# Substitutions in a minibinder against an abasic site processing protein

The target was an abasic site processing protein from Solirubrobacterales. Its binding site combined nonpolar strand residues with neighboring helices and loops, including a proline-rich stretch near the C-terminus.

Target sequence: MCGRYTLSTVDGPEIAQRFSLINPPSEETLGRFNVCPTETVAAIVAPGEATGVQWGLRPFKNGSFAPINVRSETASKRFKWLMDRGRCLVLADGWYEWLKAEQKGQPKLPFRYTVDDGSLFAFAGVYDRTGVAILTTEANEICKPVHDRMPVILDGPEAEAMWLSKDVAIPEAEGLLIPFPSERVSVAPANPAVNRAGVEGPELLTPPDAPPTPPSDTLF

Starting binder, a helical design of 68 residues: MTPLERYAFVMGIEARNALRRRDKEFAALARPWMRARAKKMKASKAEVEKLDRDFDKIEKEEEEELAQ

Here is the predicted structure of the unmutated complex.
Amino acid sequence: MCGRYTLSTVDGPEIAQRFSLINPPSEETLGRFNVCPTETVAAIVAPGEATGVQWGLRPFKNGSFAPINVRSETASKRFKWLMDRGRCLVLADGWYEWLKAEQKGQPKLPFRYTVDDGSLFAFAGVYDRTGVAILTTEANEICKPVHDRMPVILDGPEAEAMWLSKDVAIPEAEGLLIPFPSERVSVAPANPAVNRAGVEGPELLTPPDAPPTPPSDTLF
Amino acid sequence: MTPLERYAFVMGIEARNALRRRDKEFAALARPWMRARAKKMKASKAEVEKLDRDFDKIEKEEEEELAQ
Repeated sequence: MCGRYTLSTVDGPEIAQRFSLINPPSEETLGRFNVCPTETVAAIVAPGEATGVQWGLRPFKNGSFAPINVRSETASKRFKWLMDRGRCLVLADGWYEWLKAEQKGQPKLPFRYTVDDGSLFAFAGVYDRTGVAILTTEANEICKPVHDRMPVILDGPEAEAMWLSKDVAIPEAEGLLIPFPSERVSVAPANPAVNRAGVEGPELLTPPDAPPTPPSDTLF
Repeated sequence: MTPLERYAFVMGIEARNALRRRDKEFAALARPWMRARAKKMKASKAEVEKLDRDFDKIEKEEEEELAQ
């Protein structure tokens, strides 16, 4: 499951320009290296409108289920009302996945993924008054060795606008819920300190005992 | 696969993708990352040599594909 990500820039104006926002996202949602479930995240809920939304849907009170992800393959059946009226963008510049240990008790190993040389991007999300969930799809070639699911990443402003649009019907929007092309994704080992929720800081992007990244380390 | 082998496998995929997009500088990070992890896990000399050979094979295969 996609349960951790980054929005590491503090440049609100850059984000506002990239996503055509009237106002940049709240400063508290920026400069983040370990965004965790239950936190307020930077989302776009309508054209030009960035807002903070809590990560995790809280359906009916009798459910113990509070999904942070929604599977694209079943989204229109299980969450039709959100697919119809609650499509949104969740802003990011990278995400984490963990290579599971082969044996019980061994530590899981974090990897951070980026796209298009570390560019800003949007996850496909669905939201309501309780929160937001990120859609997932089958992992592409570079992601699959670590985890068999990956977040849906919308491929640029046109795809982002289609997902966000109230005039785009569910069947057409579902066409966007595909794995991002593997050849445009990069992966690097991350600092195991990221395993602990609530740890924050730029040192999370790089393993403490690994060789330094070349001058293009903004790609991470 | 052992944890080190899985780690090296991920780094091999990254190296291959980076070479296919002609990003030799990024591709070259994968082997040092694998070796640093192997040291932390106290891998044997034989284990590291095997993993190095796997990376040599990836680099050779991608060089051959680009020459075509």

In the starting binder, helix 1 laid Y7, V10 and M11 against target F111, while E14 hydrogen-bonded to the backbone of target V187. Helix 2 placed F26 on target S186 and W33 on target A188 and P189.

All structures and outcomes here were computed rather than measured, and real binding may differ. Each trial made substitutions in the best binder so far, called the parent, and was compared with it.

## Trial 1: E14->L + W33->I

Adding E14->L + W33->I was predicted to make binding much weaker. The variant had no reliable placement on the target. Leucine could not supply glutamate's side-chain hydrogen bond to target V187, and isoleucine offered less surface than tryptophan to target A188 and P189. Either loss may have mattered, and the parent was kept.

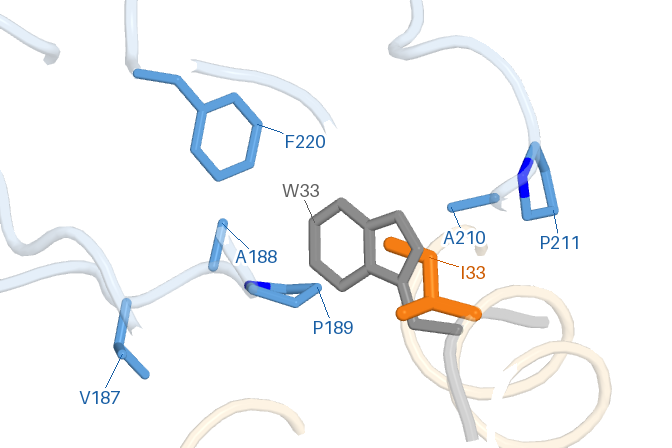
W33->I overlaid on the parent's pose, with the old side chain gray, the new one orange and target residues, including A188 and P189, blue. In every panel, a dashed line is a polar contact in that particular model; the description keeps to bonds found in a majority of the models.

## Trial 2: A36->H

The short version for A36->H: likely much worse binding. Binder A36, on helix 2, had only grazed target D209, and the histidine variant could not be placed with confidence. A bulky ring may not have fitted so close to the target loop. Alanine stayed.

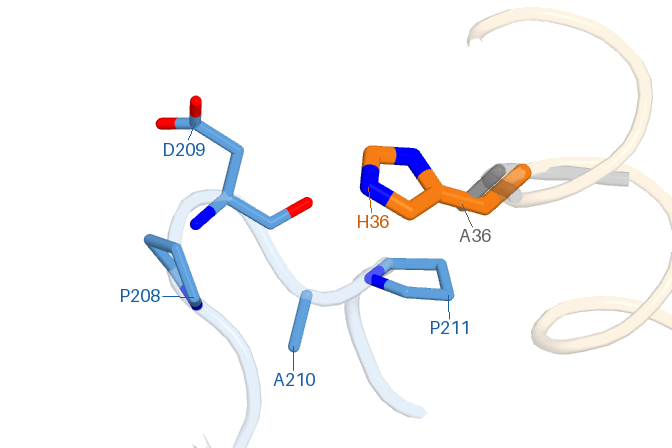
A36->H beside target P208, D209, A210 and P211.

## Trial 3: N17->T + L29->Y

The N17->T + L29->Y variant was expected to bind far less tightly than the parent and was dropped. Binder N17 had touched target I142 and hydrogen-bonded to the S182 backbone, while binder L29 rested on target P214. No dependable complex emerged. Threonine's shorter polar reach and tyrosine's bulk were both possible causes.

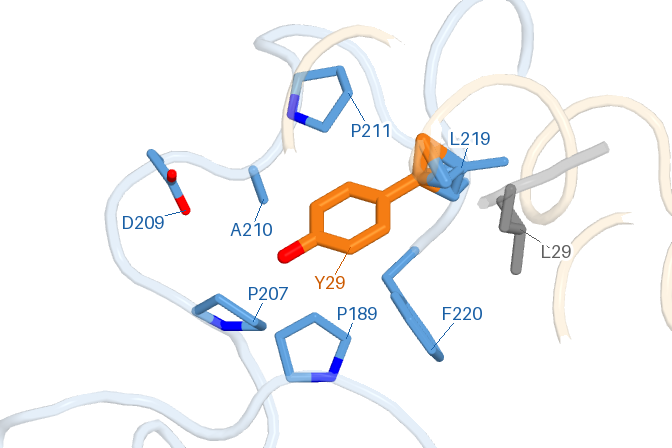
L29->Y with target P189, P207, P211 and F220.

## Trial 4: Y7->I + N17->I

With Y7->I + N17->I, predicted affinity fell sharply. Binder Y7 had covered target L109, F111 and P189, a patch suited to a broad ring, and isoleucine at binder position 17 had no amide to offer the target backbone. The variant's position was too uncertain to show new contacts, and neither substitution was kept.

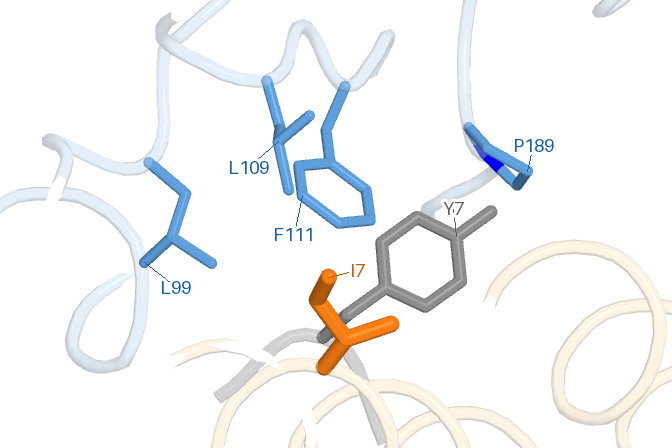
Y7->I overlaid on the parent's pose, near target L99, L109, F111 and P189.

## Trial 5: P3->W + W33->F

Against the parent, P3->W + W33->F was logged as far worse in predicted binding. Binder P3 had only brushed target E102, Q106 and L109, and the variant found no convincing fit. Tryptophan may have crowded that edge, or the smaller ring at binder position 33 may have covered target A188 and P189 poorly. The parent stood.

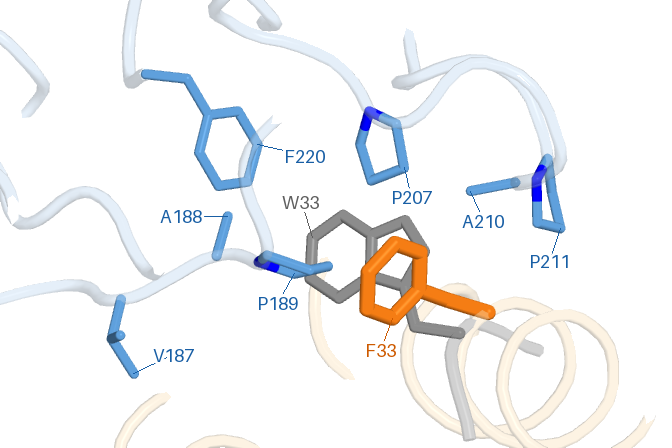
W33->F overlaid on the parent's pose, near target A188, P189 and P207.

## Trial 6: R21->W + L29->F

R21->W + L29->F seemed to hurt modelled binding badly and was set aside. It removed the arginine that hydrogen-bonded to target S186 and enlarged the leucine lying on target P214. Rigid rings may have suited these places less than flexible chains, though there was no trustworthy pose to check.

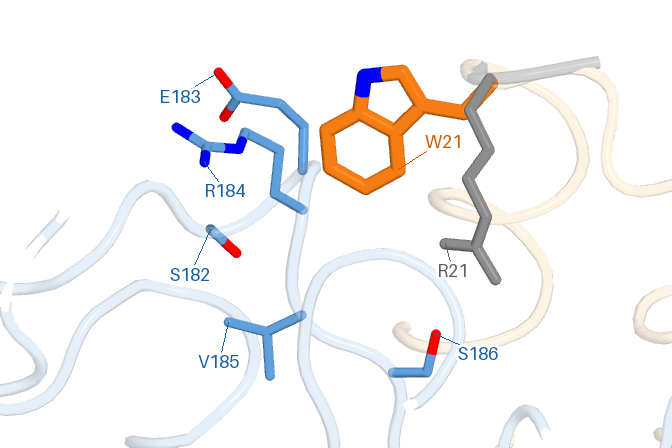
R21->W overlaid on the parent's pose, beside target S182 through S186.

## Trial 7: F26->R

Adding F26->R was predicted to make binding much tighter. On binder helix 2, phenylalanine had simply leaned on target S186, whereas arginine hydrogen-bonded to the backbone of target V187, the residue that binder E14 also engaged. Exposed strand backbone needs polar partners, which plausibly favored a long hydrogen-bond donor over a nonpolar ring. This variant became the parent.

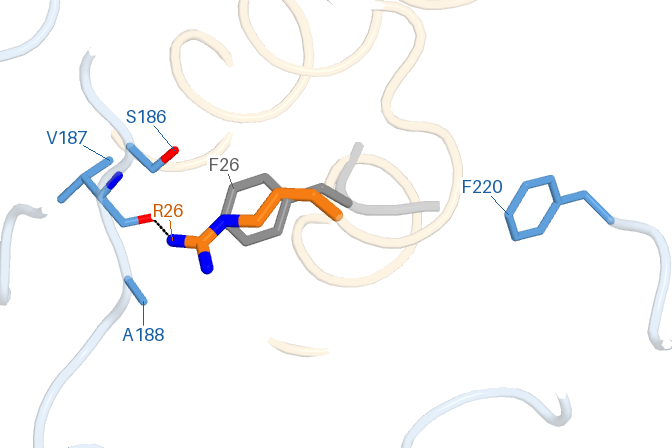
F26->R with target S186, V187, A188 and F220.

## Trial 8: R6->K + E14->L

In short, R6->K + E14->L likely bound much worse. Binder R6 had lain against target L99 and hydrogen-bonded to the K100 backbone. Lysine kept the charge but lacked arginine's branched donor group, and leucine could not replace the bond from binder E14 to target V187. No reliable pose resulted, and the pair was discarded.

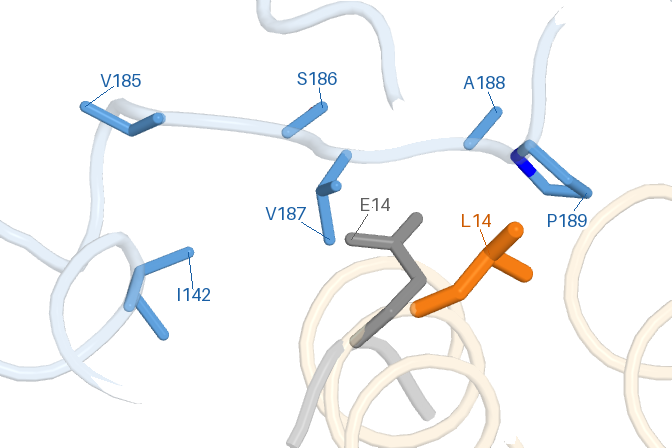
E14->L with target I142, V185, S186 and V187.

## Trial 9: R6->Y + E25->G

The R6->Y + E25->G variant was expected to bind far less tightly than the parent, which was retained. Its placement was unresolved. Tyrosine may have forfeited the arginine's bond to target K100. Binder E25 had no lasting target contact, but glycine could have loosened helix 2 right beside R26.

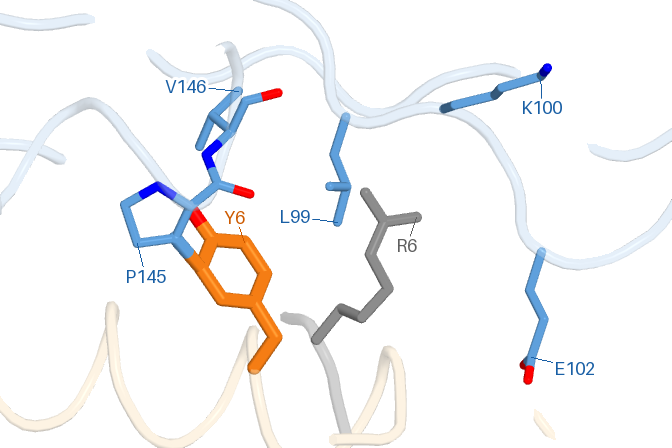
R6->Y with target L99, K100 and E102.

## Trial 10: E25->D + R26->D

With E25->D + R26->D, computed affinity dropped steeply. Binder position 25 had no stable target contact before or after, while D26 lost arginine's hydrogen bond to target V187. Aspartate is short and a poor donor, making position 26 the likelier cause, though this pair did not isolate it. Neither substitution went forward.

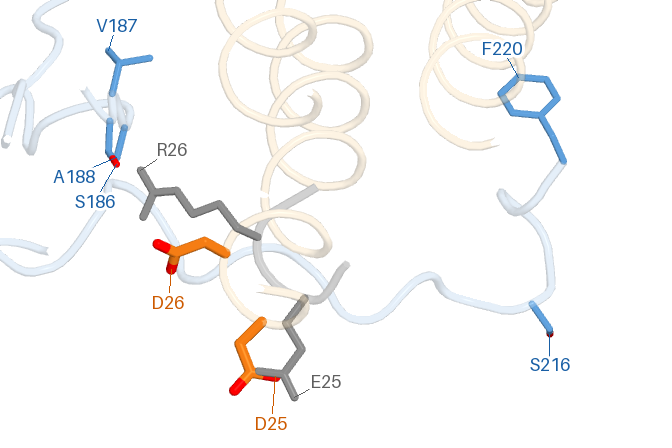
E25->D + R26->D with target S186, V187, A188 and F220.

## Trial 11: V10->R + E14->I

Relative to the parent, V10->R + E14->I ranked far worse in predicted binding and was rejected. Binder V10 had nestled among target F111, V146 and V187, a nonpolar setting ill suited to a long, charged side chain. Isoleucine also removed the hydrogen-bonding group at binder position 14. Without a credible pose, both explanations remained inferences.

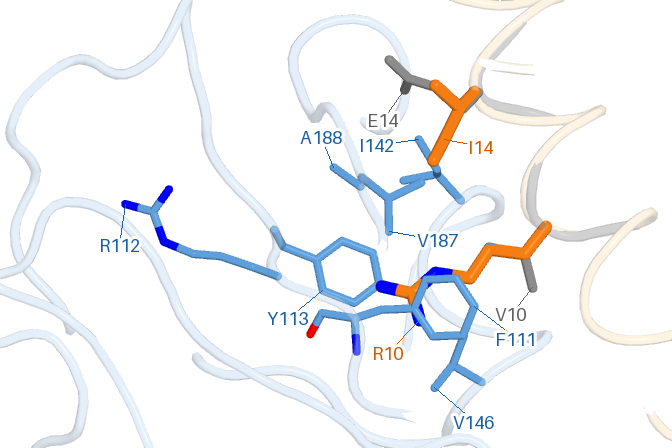
V10->R + E14->I overlaid on the parent's pose, among target F111, I142, V146 and V187.

## Trial 12: K40->R

K40->R appeared to do great harm to modelled binding. Binder K40, on helix 2, had both packed against target D209 and formed a salt bridge with it. Arginine kept only the salt bridge. So small a contact change did not explain the size of the drop. Lysine stayed.

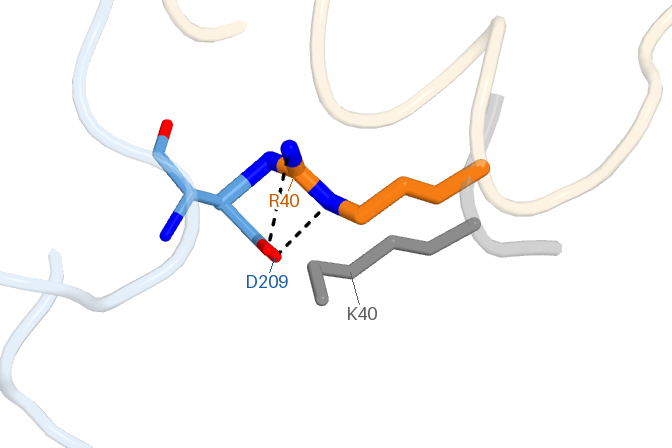
K40->R beside target D209.

## Trial 13: R26->H

Introducing R26->H was predicted to make binding much weaker. Histidine held no persistent target contact, so this position's hydrogen bond to the target V187 backbone disappeared. Together with the phenylalanine and aspartate variants, this suggested that binder position 26 needed reach as well as a donor group. Arginine was kept.

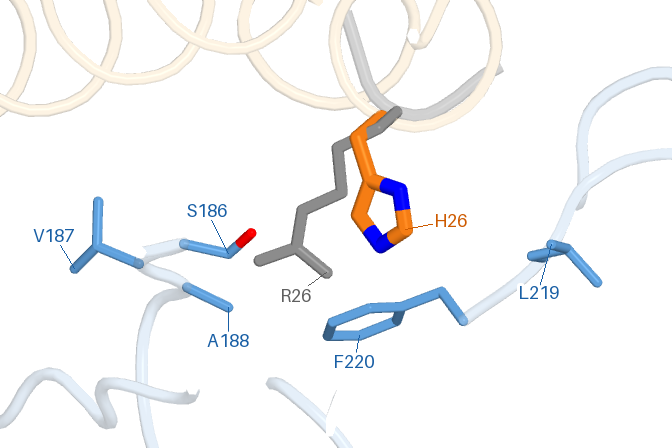
R26->H with target S186, V187, A188 and F220.

## Trial 14: W33->L + R37->W

The summary for W33->L + R37->W: likely much worse binding. Binder W33 had spanned target A188, P189 and P211, but leucine reached only P189. Binder position 37 left target L109 to lie on P189 and P208, hydrogen-bonding to the latter's backbone.

The binder also shifted. Its N17 gained a bond to the target V185 backbone, but its M11, R26 and P32 lost their contacts with target F111, V187 and P211, respectively. The gains apparently did not offset the losses, and the parent remained.

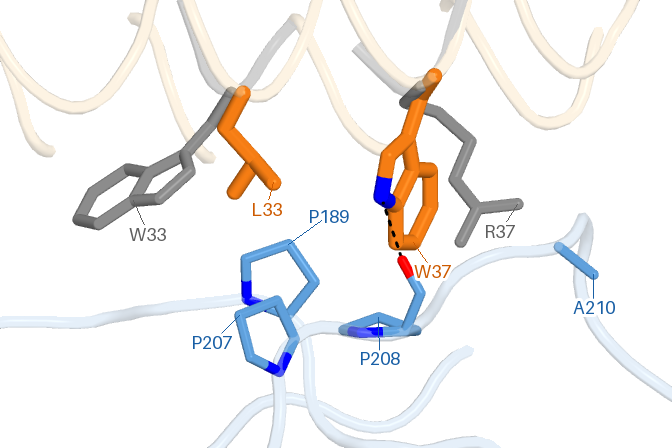
W33->L + R37->W, with the parent overlaid on the new pose, near target P189, P207, P208 and A210.

## Trial 15: I13->L + K24->P

The I13->L + K24->P variant was expected to bind more tightly than the parent and replaced it. Leucine sat on target I142 and P145, as isoleucine had, while proline gave up lysine's faint contact with target F220. Binder N17 gained packing on target E183 and a hydrogen bond to the V185 backbone. Leucine favors helices and proline can suit a helix start, so either might have improved the seating.

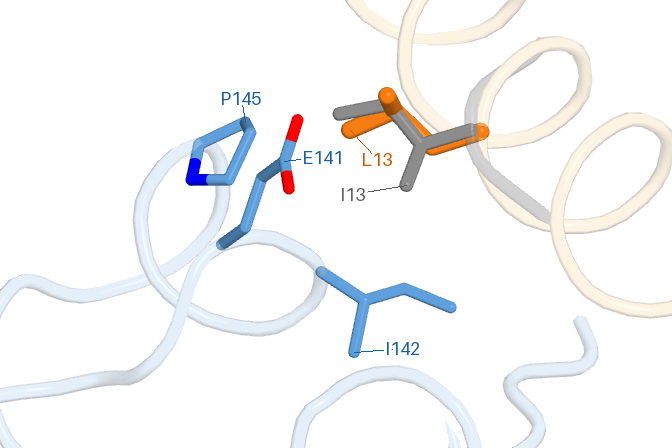
I13->L with target E141, I142 and P145.

## Trial 16: P32->G + E62->V

With P32->G + E62->V, predicted affinity increased, and both were carried forward. Binder P32 had rested on target P211, whereas glycine only skimmed P211 and P212. Binder position 62, on helix 3, had no regular target contact in either form.

Elsewhere, binder R6 gained a salt bridge to target E102, binder R21 a hydrogen bond to the target E183 backbone, and binder W33 contact with target P207. Binder D23 also no longer sat near the like charge of target D117. Removing a mid-helix proline may have let helix 2 settle, but neither substitution was tested alone.

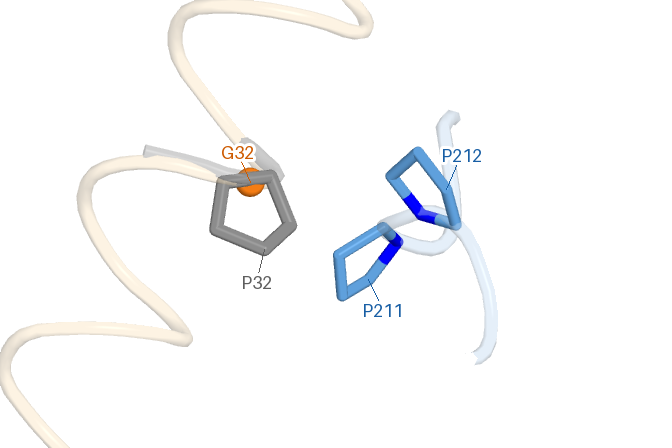
P32->G beside target P211 and P212.

## Trial 17: E14->Q + N17->S

Compared with the parent, E14->Q + N17->S came out far worse in computed binding and was not kept. Glutamine preserved glutamate's contacts with target S186 and V187. The shorter serine lost asparagine's bonds to the target S182 and V185 backbones and its packing on E183. The binder's R6 salt bridge and R26 hydrogen bond also vanished. Serine's limited reach was one plausible cause, and the missing charge at binder position 14 was another.

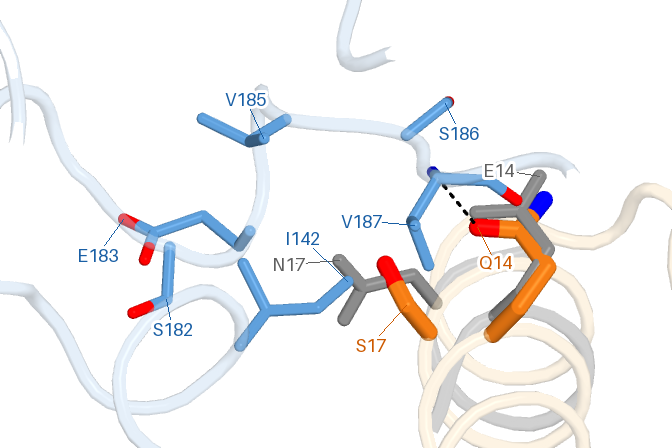
E14->Q + N17->S with target S182, E183, V185, S186 and V187.

## Trial 18: P3->Y

P3->Y seemed to make little difference to predicted binding. Proline, early in binder helix 1, had scarcely met target E102. Tyrosine hydrogen-bonded to the backbones of target L99 and P107 and lay against target residues including K100, A101, Q106 and L109. These added contacts did not explain the flat outcome, and the parent was kept.

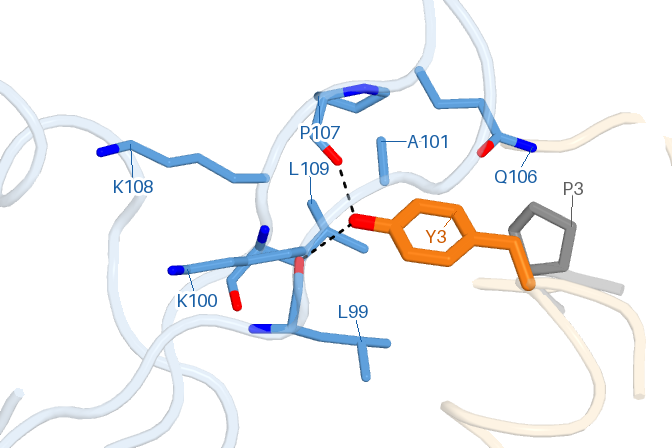
P3->Y with target L99, K100, A101, Q106, P107 and L109.

## The best design and what the target favors

The best design was the trial 16 variant, carrying I13->L + K24->P + F26->R + P32->G + E62->V. It ranked far above the start in predicted binding, with a confidently modelled interface.

Final sequence: MTPLERYAFVMGLEARNALRRRDPERAALARGWMRARAKKMKASKAEVEKLDRDFDKIEKEVEEELAQ

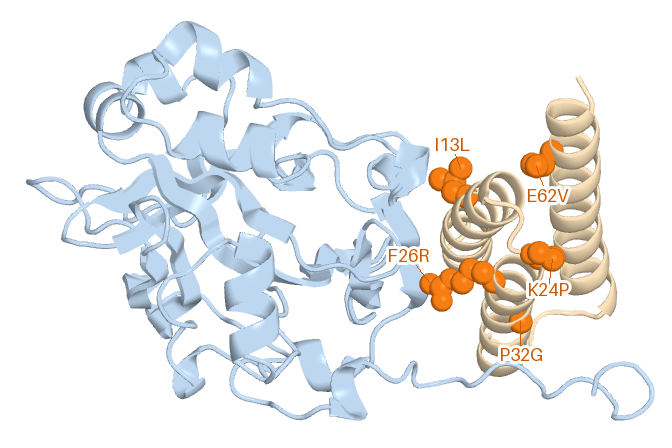
The whole final complex, with the target pale blue, the binder pale orange and side chains that differ from the start as orange spheres.

The predictions favored a nonpolar face on binder helix 1, with Y7, V10 and M11 around target F111, F9 on target P145, and L13 on target I142 and P145. On helix 2, they favored the broad ring of W33 over target A188, P189 and P207, although smaller residues were tried only in pairs.

Beside that packing, they favored polar side chains able to reach the target backbone: binder E14 and R26 to target V187, binder N17 to target S182 and V185, binder R21 to target E183, and binder R6 to target K100. Arginine at position 26 had the clearest support, from single substitutions.

The predictions argued against histidine at binder positions 26 and 36 and arginine at 40. Less directly, paired substitutions warned against putting charge at position 10 or replacing those polar side chains with shorter or nonpolar ones.